User: The target is transcription factor Pcc1 from Candidatus Lokiarchaeota archaeon.

Target sequence: MSEISNYTIESRVKFNFSTSKLCNLSYNSFSPEMRDLDTKRSKTTMEKRDNSLIFTIQATDITAFRASVNDLIMFGKIIDDCMEIINNP

Starting nanobody, numbered sequentially along the chain: QVQLQESGGGLVQAGGSLRLSCKASGIILKNYAVTWYRQAPGKERELVALILSEELADTVDSVKGRFTISRDNVQNTVYLEMNNLKPEDTAVYYCNAMHKLRALEYWGQGTQVTVSS

Co-folded model of the target and the binder:
């Protein structure tokens, strides 16, 4: 469970969705691949809570952290585009 | 070597139809969010359509009901079917592929669509 002795950096990022449908579809689209992101120097986990996806990054150093953040930023771009397209009331 | 190749553009009269294709090599499009953008002369590039999965595929409001995005995993190709075309749809259309969870992004070269009135 706890890996504090193995990580020097921990960050949480919350992406809020306007609808539960988009949140669920996004979660289901990415959930199986999250286990493949872990490395010896960085772990990223994703959990769904209400209409949000919460990502936790635990990294051993700033270089590994930056790489994981870059990945998360690209995921955020996809979420933004989905929101622009799908959430038109 | 990764390549996205757009095709299917051309000149068509208003009310007509075209089907754009974005064929990929070097990557498997199923693992990517695939987006169509367009850029008219003197305008900024704008989002047109996105497909992340069969359940999450749609277009922006301005083309809703006229354009449809789809994916053929056997052909490793994403399509943009454009119906009831209007002169304001005239633009260069670009295919973009962004890996779902990695910072990997690829662009096609674009295909010209011209709609005459």
């Amino acid at each position: 469970m706890s890996e504090i002795s193995n990580y020097t950096i921990e960050s949480r990022v919350k992406f809020n969705f306007s609808t539960s449908k988009l949140c669920n579809l996004s979660y289901n689209s990415f959930s199986p691949e999250m286990r493949d992101l872990d490395t010896k120097r960085s772990k990223t986990t994703m959990e769904k809570r209400d209409n949000s996806l919460i990502f936790t990054i635990q990294a051993t150093d700033i270089t590994a952290f930056r790489a994981s953040v870059n990945d998360l930023i690209m995921f955020g771009k996809i979420i933004d585009d989905c929101m622009e397209i799908i959430n038109n009331p | 070597q990764v390549q996205l190749q757009e095709s299917g553009g051309g000149l068509v009269q208003a009310g007509g139809s075209l089907r754009l294709s974005c064929k990929a090599s070097g990557i498997i499009l199923k693992n990517y969010a695939v987006t169509w953008y367009r850029q008219a002369p003197g305008k900024e590039r704008e989002l047109v359509a996105l497909i992340l999965s069969e359940e999450l595929a749609d277009t922006v409001d301005s083309v809703k009901g006229r354009f449809t995005i789809s994916r053929d995993n056997v052909q490793n190709t994403v399509y943009l079917e454009m119906n009831n075309l209007k002169p304001e749809d005239t633009a260069v259309y670009y295919c973009n592929a962004m890996h779902k969870l990695r910072a990997l992004e690829y662009w096609g070269q674009g295909t010209q669509v011209t709609v005459s009135s």

All structures and binding changes here are computed predictions, not laboratory measurements. What does D58L, in the binder's CDR2, do?

Advisor: Computed binding goes up, and this variant becomes the parent. D58 touches only target I85, whereas leucine reaches C82, I85 and I86. This nonpolar patch probably suits a hydrocarbon better than a carboxylate, enough to outweigh a lost hydrogen bond between binder Y37 and target K77.

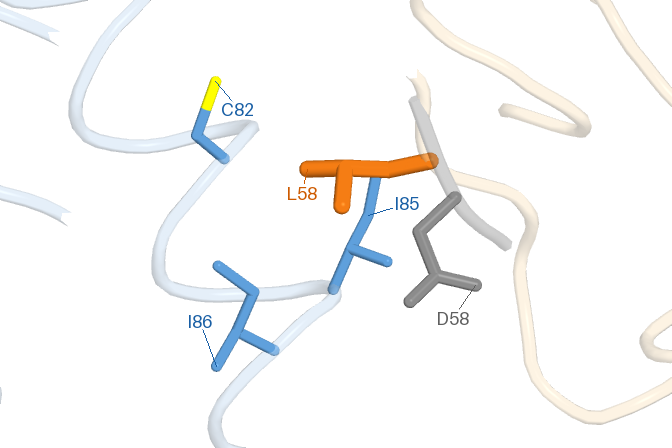
D58L beside target C82, I85 and I86, with the old side chain gray, the new one orange and target residues blue. In every panel, a dashed line is a polar contact in that particular model; the description keeps to bonds found in a majority of the models.

User: What about L52W in CDR2 with L101I and R102N in CDR3?

Advisor: The variant comes out far behind in the prediction, with no reliable placement on the target. In the parent, L52 meets target S29, F30 and I78, L101 meets F30, E33, M34 and L37, and R102 hydrogen-bonds to the D36 backbone. Any of the edits could be responsible.

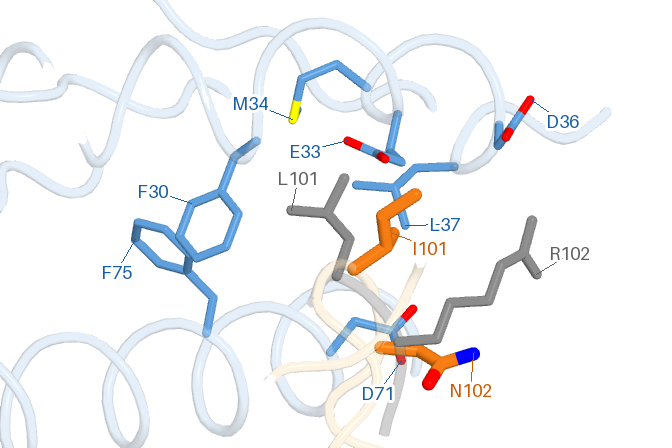
L101I and R102N laid onto the parent's pose, near target F30, E33, D36 and L37.

User: And L52F alone?

Advisor: The modelled interface improves, so L52F is carried forward. Phenylalanine keeps target I78 and exchanges S29 and F30 for L25, S26 and C82, although binder L56 loses target L22. The ring may better fill the space between these helical stretches.

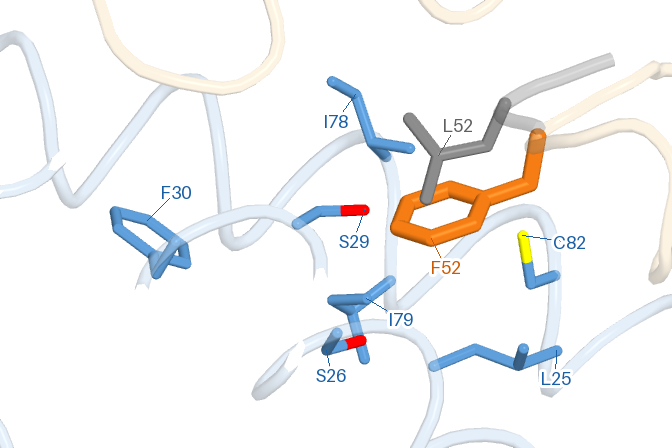
L52F among target L25, S26, S29, F30, I78 and C82.

User: How does H99Q in CDR3 fare?

Advisor: Predicted affinity is much lower, and the parent keeps histidine. H99 only grazes target M74 and I78, and glutamine still grazes I78. These contacts do not explain so large a drop.

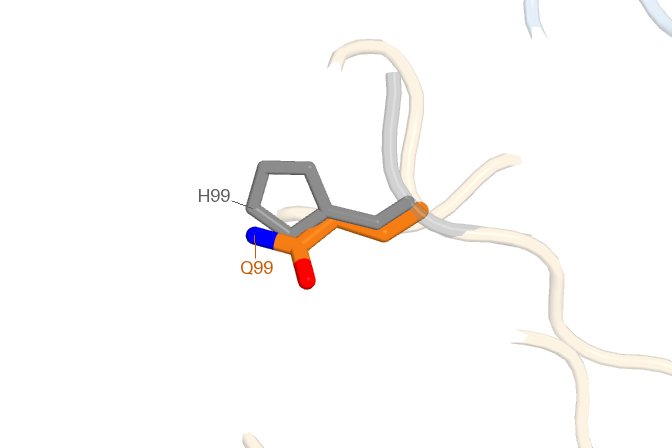
H99Q, with no target residue close enough to draw.

User: What happens with F52L, L58I and the CDR3 edit M98R?

Advisor: Computed binding goes down. L52 returns to its earlier contacts, and I58 covers the same patch as leucine. R98 retains target M74, K77 and I78 and adds a salt bridge to D81, but brings a positive charge near K77. Repulsion could contribute, as could losing the ring at binder position 52.

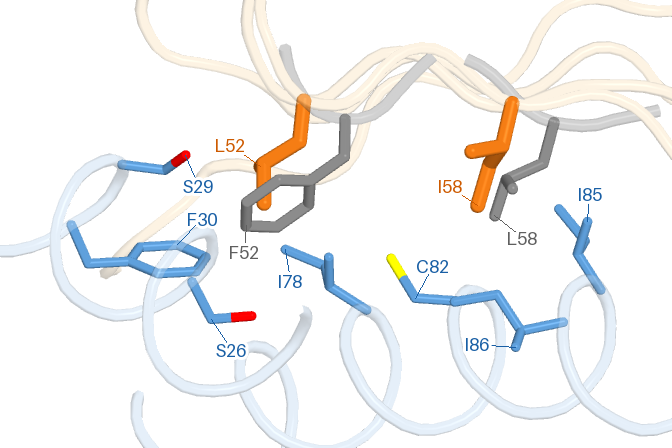
F52L and L58I with target S29, F30, I78, C82, I85 and I86.

User: What does L104R in CDR3 do?

Advisor: Predicted affinity is about the same, and the parent stays. Leucine merely brushes target M74 and arginine finds no lasting partner, suggesting that this side chain contributes little to the interface.

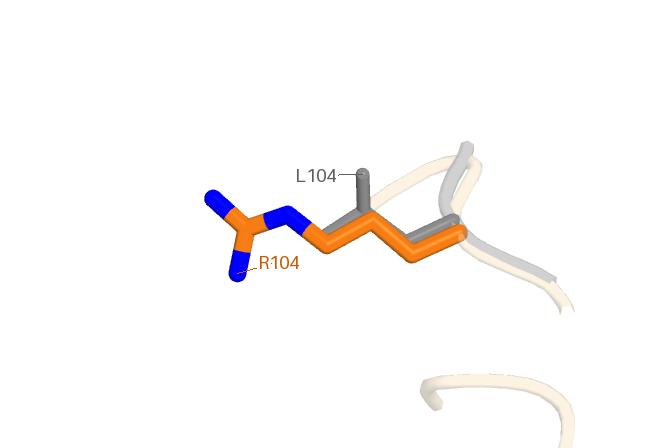
L104R, with no target residue near enough to show.

User: And S53W in CDR2?

Advisor: It is predicted to impair binding. Serine skims target L25, while tryptophan lies against L25, S26 and S29, and binder K100 gains a salt bridge to target E33. However, binder F52 loses L25, so the new ring may compete with its neighbor for the same surface.

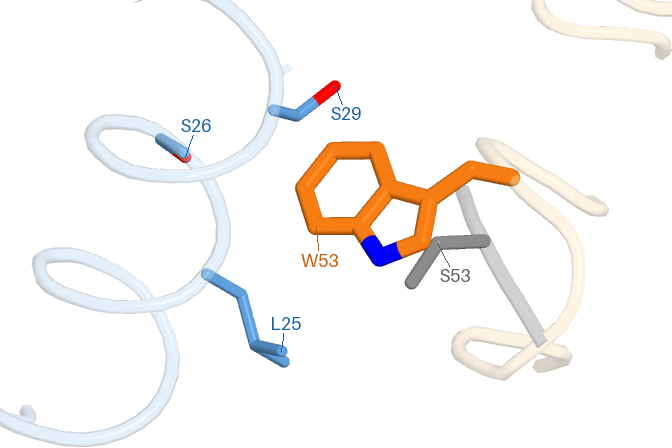
S53W beside target L25, S26 and S29.

User: What about A33D in CDR1?

Advisor: The modelled interface deteriorates sharply, leaving no dependable pose. Alanine rests against target I78, and burying a charge beside that nonpolar side chain is probably costly.

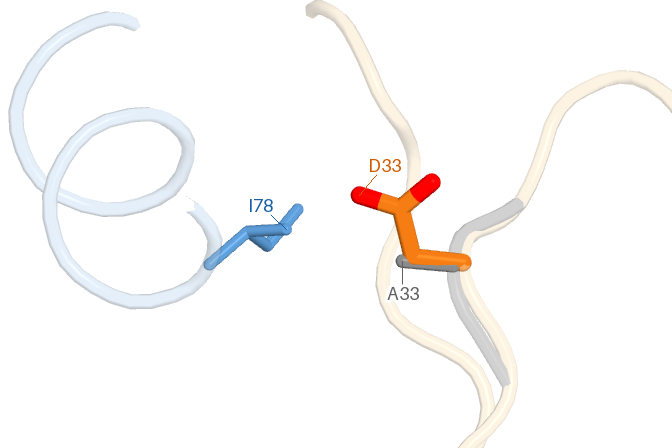
A33D laid onto the parent's pose, beside target I78.

User: How does L56I in CDR2 compare?

Advisor: It comes out behind in the prediction. Isoleucine adds target L22 to the existing L25 contact, but binder F52 loses target L25 and C82. Branching closer to the backbone may shift the loop and unsettle that ring.

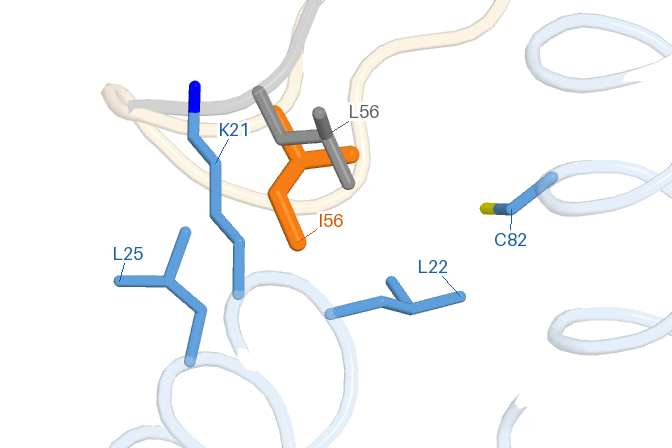
L56I with target K21, L22, L25 and C82.

User: What if A33F, F52L and L101F are combined?

Advisor: Computed binding goes down steeply, and the binder cannot be placed with confidence. Phenylalanine may be too large where A33 meets target I78, and the ring at binder position 52 is gone too. The effect of replacing L101, which contacts target F30 and E33, cannot be separated from these.

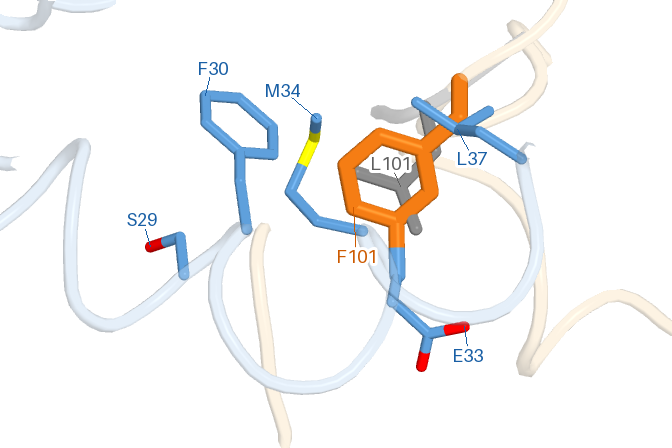
L101F with target S29, F30, E33, M34 and L37.

User: And L56M?

Advisor: Computed binding is essentially unchanged, so leucine stays. Methionine extends beyond target L25 to K21, L22 and I86. The cost of ordering a more flexible side chain may cancel that extra contact.

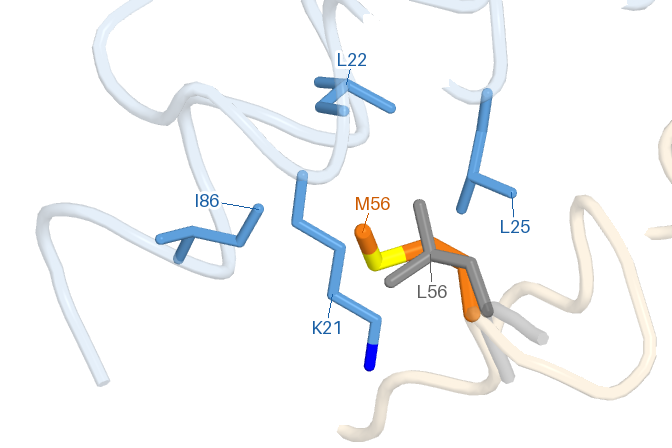
L56M among target K21, L22, L25 and I86.

User: What about I28S in CDR1, together with M98I and L101F?

Advisor: Predicted affinity is higher, and all three edits enter the parent. Binder position 28 has no persistent target contact before or after, and I98 meets target M74, K77 and I78 just as methionine does. F101 keeps target F30 and E33 and adds S29. Its broader face is a plausible contributor, but this variant alone cannot assign the credit.

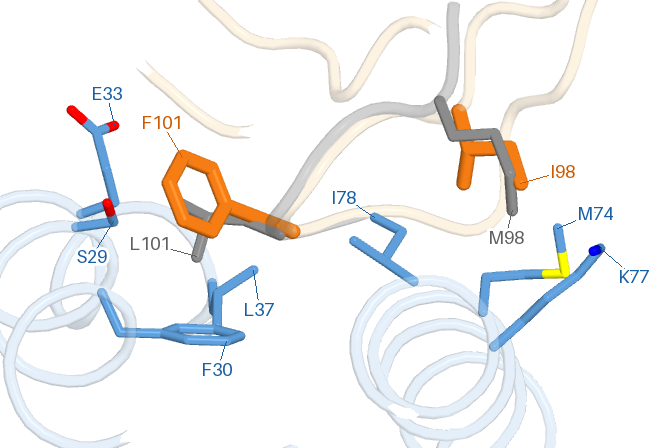
L101F and M98I with target S29, F30, E33, M74, K77 and I78.

User: What does K100S in CDR3 do?

Advisor: The modelled interface deteriorates. Lysine makes only glancing contacts, whereas serine sits against target F30 and hydrogen-bonds to E33. Binder N31 and Y37 also gain hydrogen bonds, to target E33 and D81 respectively. Yet binder F52 loses target L25, S26 and I78, suggesting that the polar gains do not repay the lost packing.

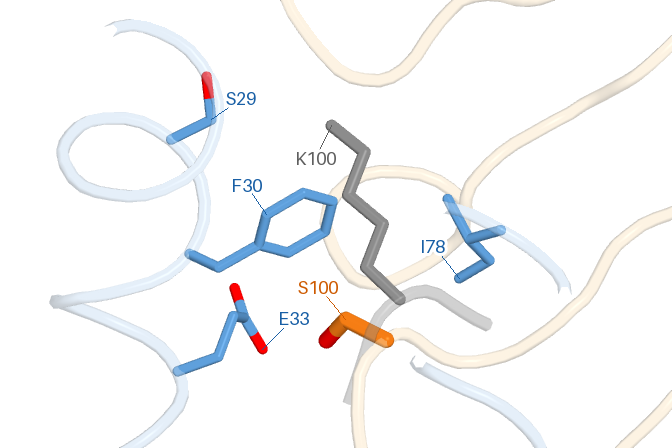
K100S near target S29, F30, E33 and I78.

User: How do L50I and L56G in CDR2 fare with I98L?

Advisor: Together they are predicted to impair binding severely. I50 keeps target C82 but trades D81 for I85, G56 nearly lets go of target L25, and L98 keeps the same partners. Binder F52 and F101 lose target S26 and S29 respectively, despite CDR3 gains at F30 and L37. Glycine may loosen CDR2, though its effect is not isolated.

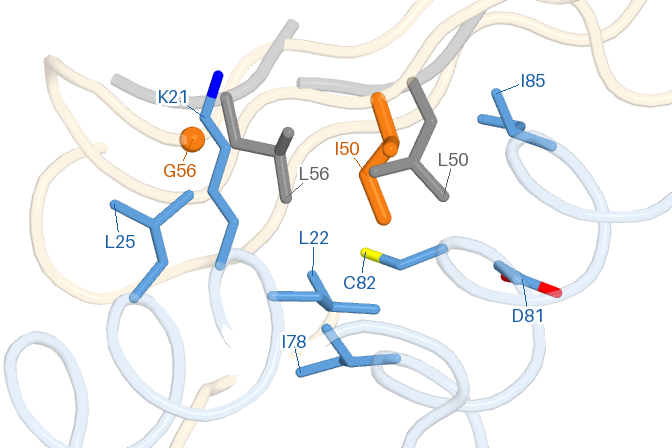
L50I and L56G with target L25, D81, C82 and I85.

User: And I98V, F101Y and R102P, all in CDR3?

Advisor: Predicted affinity is far lower. V98 loses target K77, Y101 leaves target S29 and E33 for L37, F55, D71 and L72 while keeping F30, and P102 settles against target L37 and D71, where arginine's contacts are only faint. Binder F52 also trades target L25 for I79. A buried hydroxyl or a proline-constrained backbone could be costly, but the cause remains open.

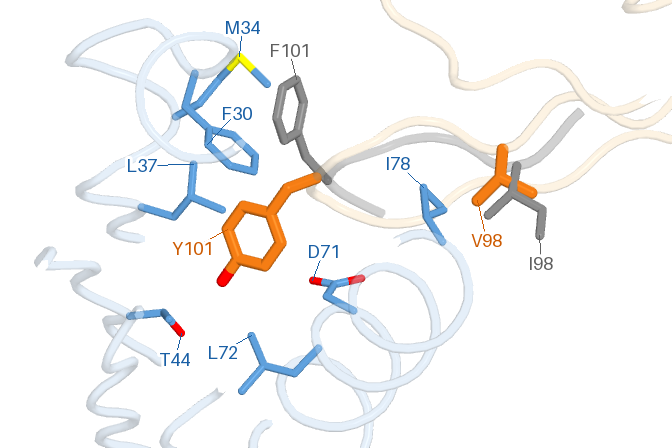
F101Y and I98V with target F30, L37, D71, L72 and I78.

User: What happens with F101L alone?

Advisor: Computed binding goes down, so phenylalanine stays. Leucine holds target F30 and E33 but loses S29. This reversal isolates binder position 101 and supports a contribution from the ring, without showing whether I28S or M98I helps.

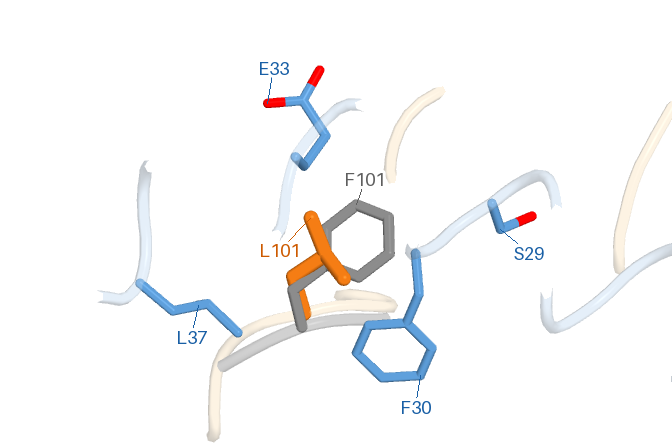
F101L beside target S29, F30, E33 and L37.

User: What about L50W?

Advisor: It comes out far behind in the prediction, without a trustworthy pose. L50 fits against target D81 and C82, where there is probably too little room for an indole ring.

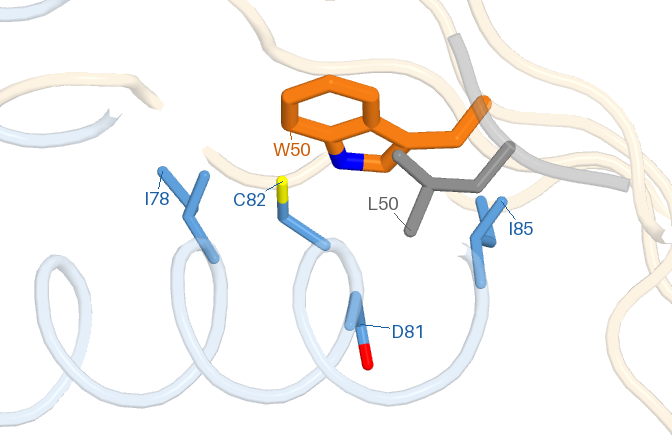
L50W with target I78, D81, C82 and I85.

User: How does F52S fare with the CDR3 edits K100H and A103V?

Advisor: The modelled interface deteriorates greatly, and the binder's placement becomes uncertain. In the parent, F52 lies against target L25, S26, S29 and I78, K100 makes only light contacts, and A103 touches target N70 while its backbone hydrogen-bonds to D71. Serine may leave a gap where the ring sits, and valine may crowd that hydrogen bond, but no single edit can be blamed.

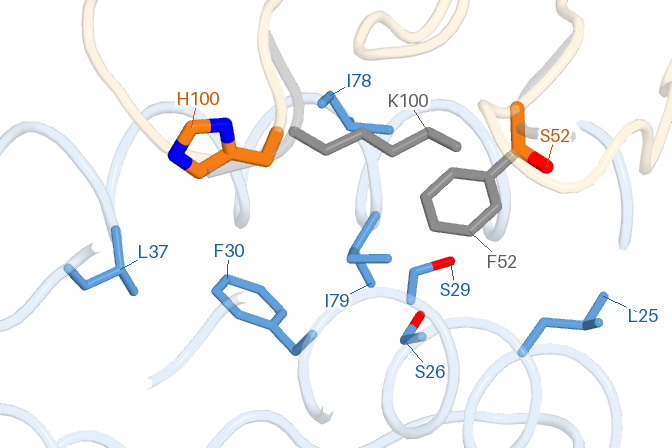
K100H and F52S laid onto the parent's pose, near target L25, S26, S29, F30 and I78.

User: And L58D?

Advisor: Predicted affinity is lower, and the parent keeps leucine. Aspartate retains target I85 but gives up C82 and I86. Binder L50 and L56 pick up target I85 and C82 respectively, apparently without making up the loss. This again suggests that the patch prefers a nonpolar partner.

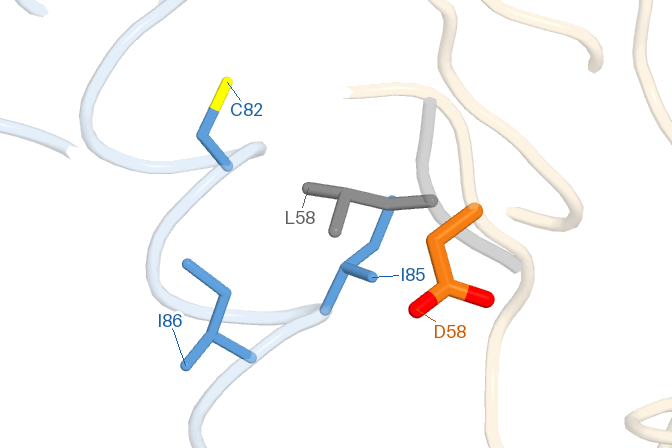
L58D beside target C82, I85 and I86.

User: Which design is best overall, and what does this target want from a binder?

Advisor: The best carries I28S, L52F, D58L, M98I and L101F. It comes out far ahead of the start in the prediction, with moderate confidence in its modelled interface.

Final sequence: QVQLQESGGGLVQAGGSLRLSCKASGISLKNYAVTWYRQAPGKERELVALIFSEELALTVDSVKGRFTISRDNVQNTVYLEMNNLKPEDTAVYYCNAIHKFRALEYWGQGTQVTVSS

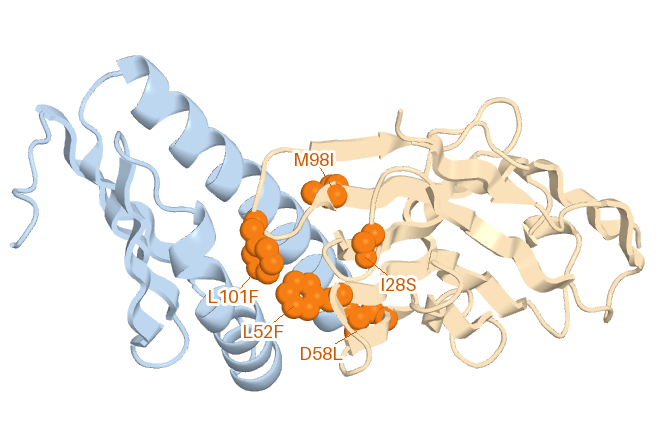
The final complex, with the target pale blue, the binder pale orange and side chains that differ from the start as orange spheres.

The predictions favor closely fitted nonpolar side chains across the target's helices. The best supported are binder L58 against target C82, I85 and I86, binder F52 spanning target L25, S26, S29 and I78, and binder F101 against target S29, F30 and E33. Around them, the favored design keeps a small A33 against target I78, leucines at binder positions 50 and 56, and a nonpolar residue at 98 over target M74, K77 and I78. The backbone of binder A103 supplies a hydrogen bond to target D71, and binder H99 is preferred to glutamine for reasons the contacts leave unclear.

The predictions disfavor aspartate at binder positions 33 and 58, tryptophan at 50 and 53, isoleucine at 56 and serine at 100. Extra contacts alone do not ensure higher predicted affinity, especially when they come at the expense of binder F52's packing.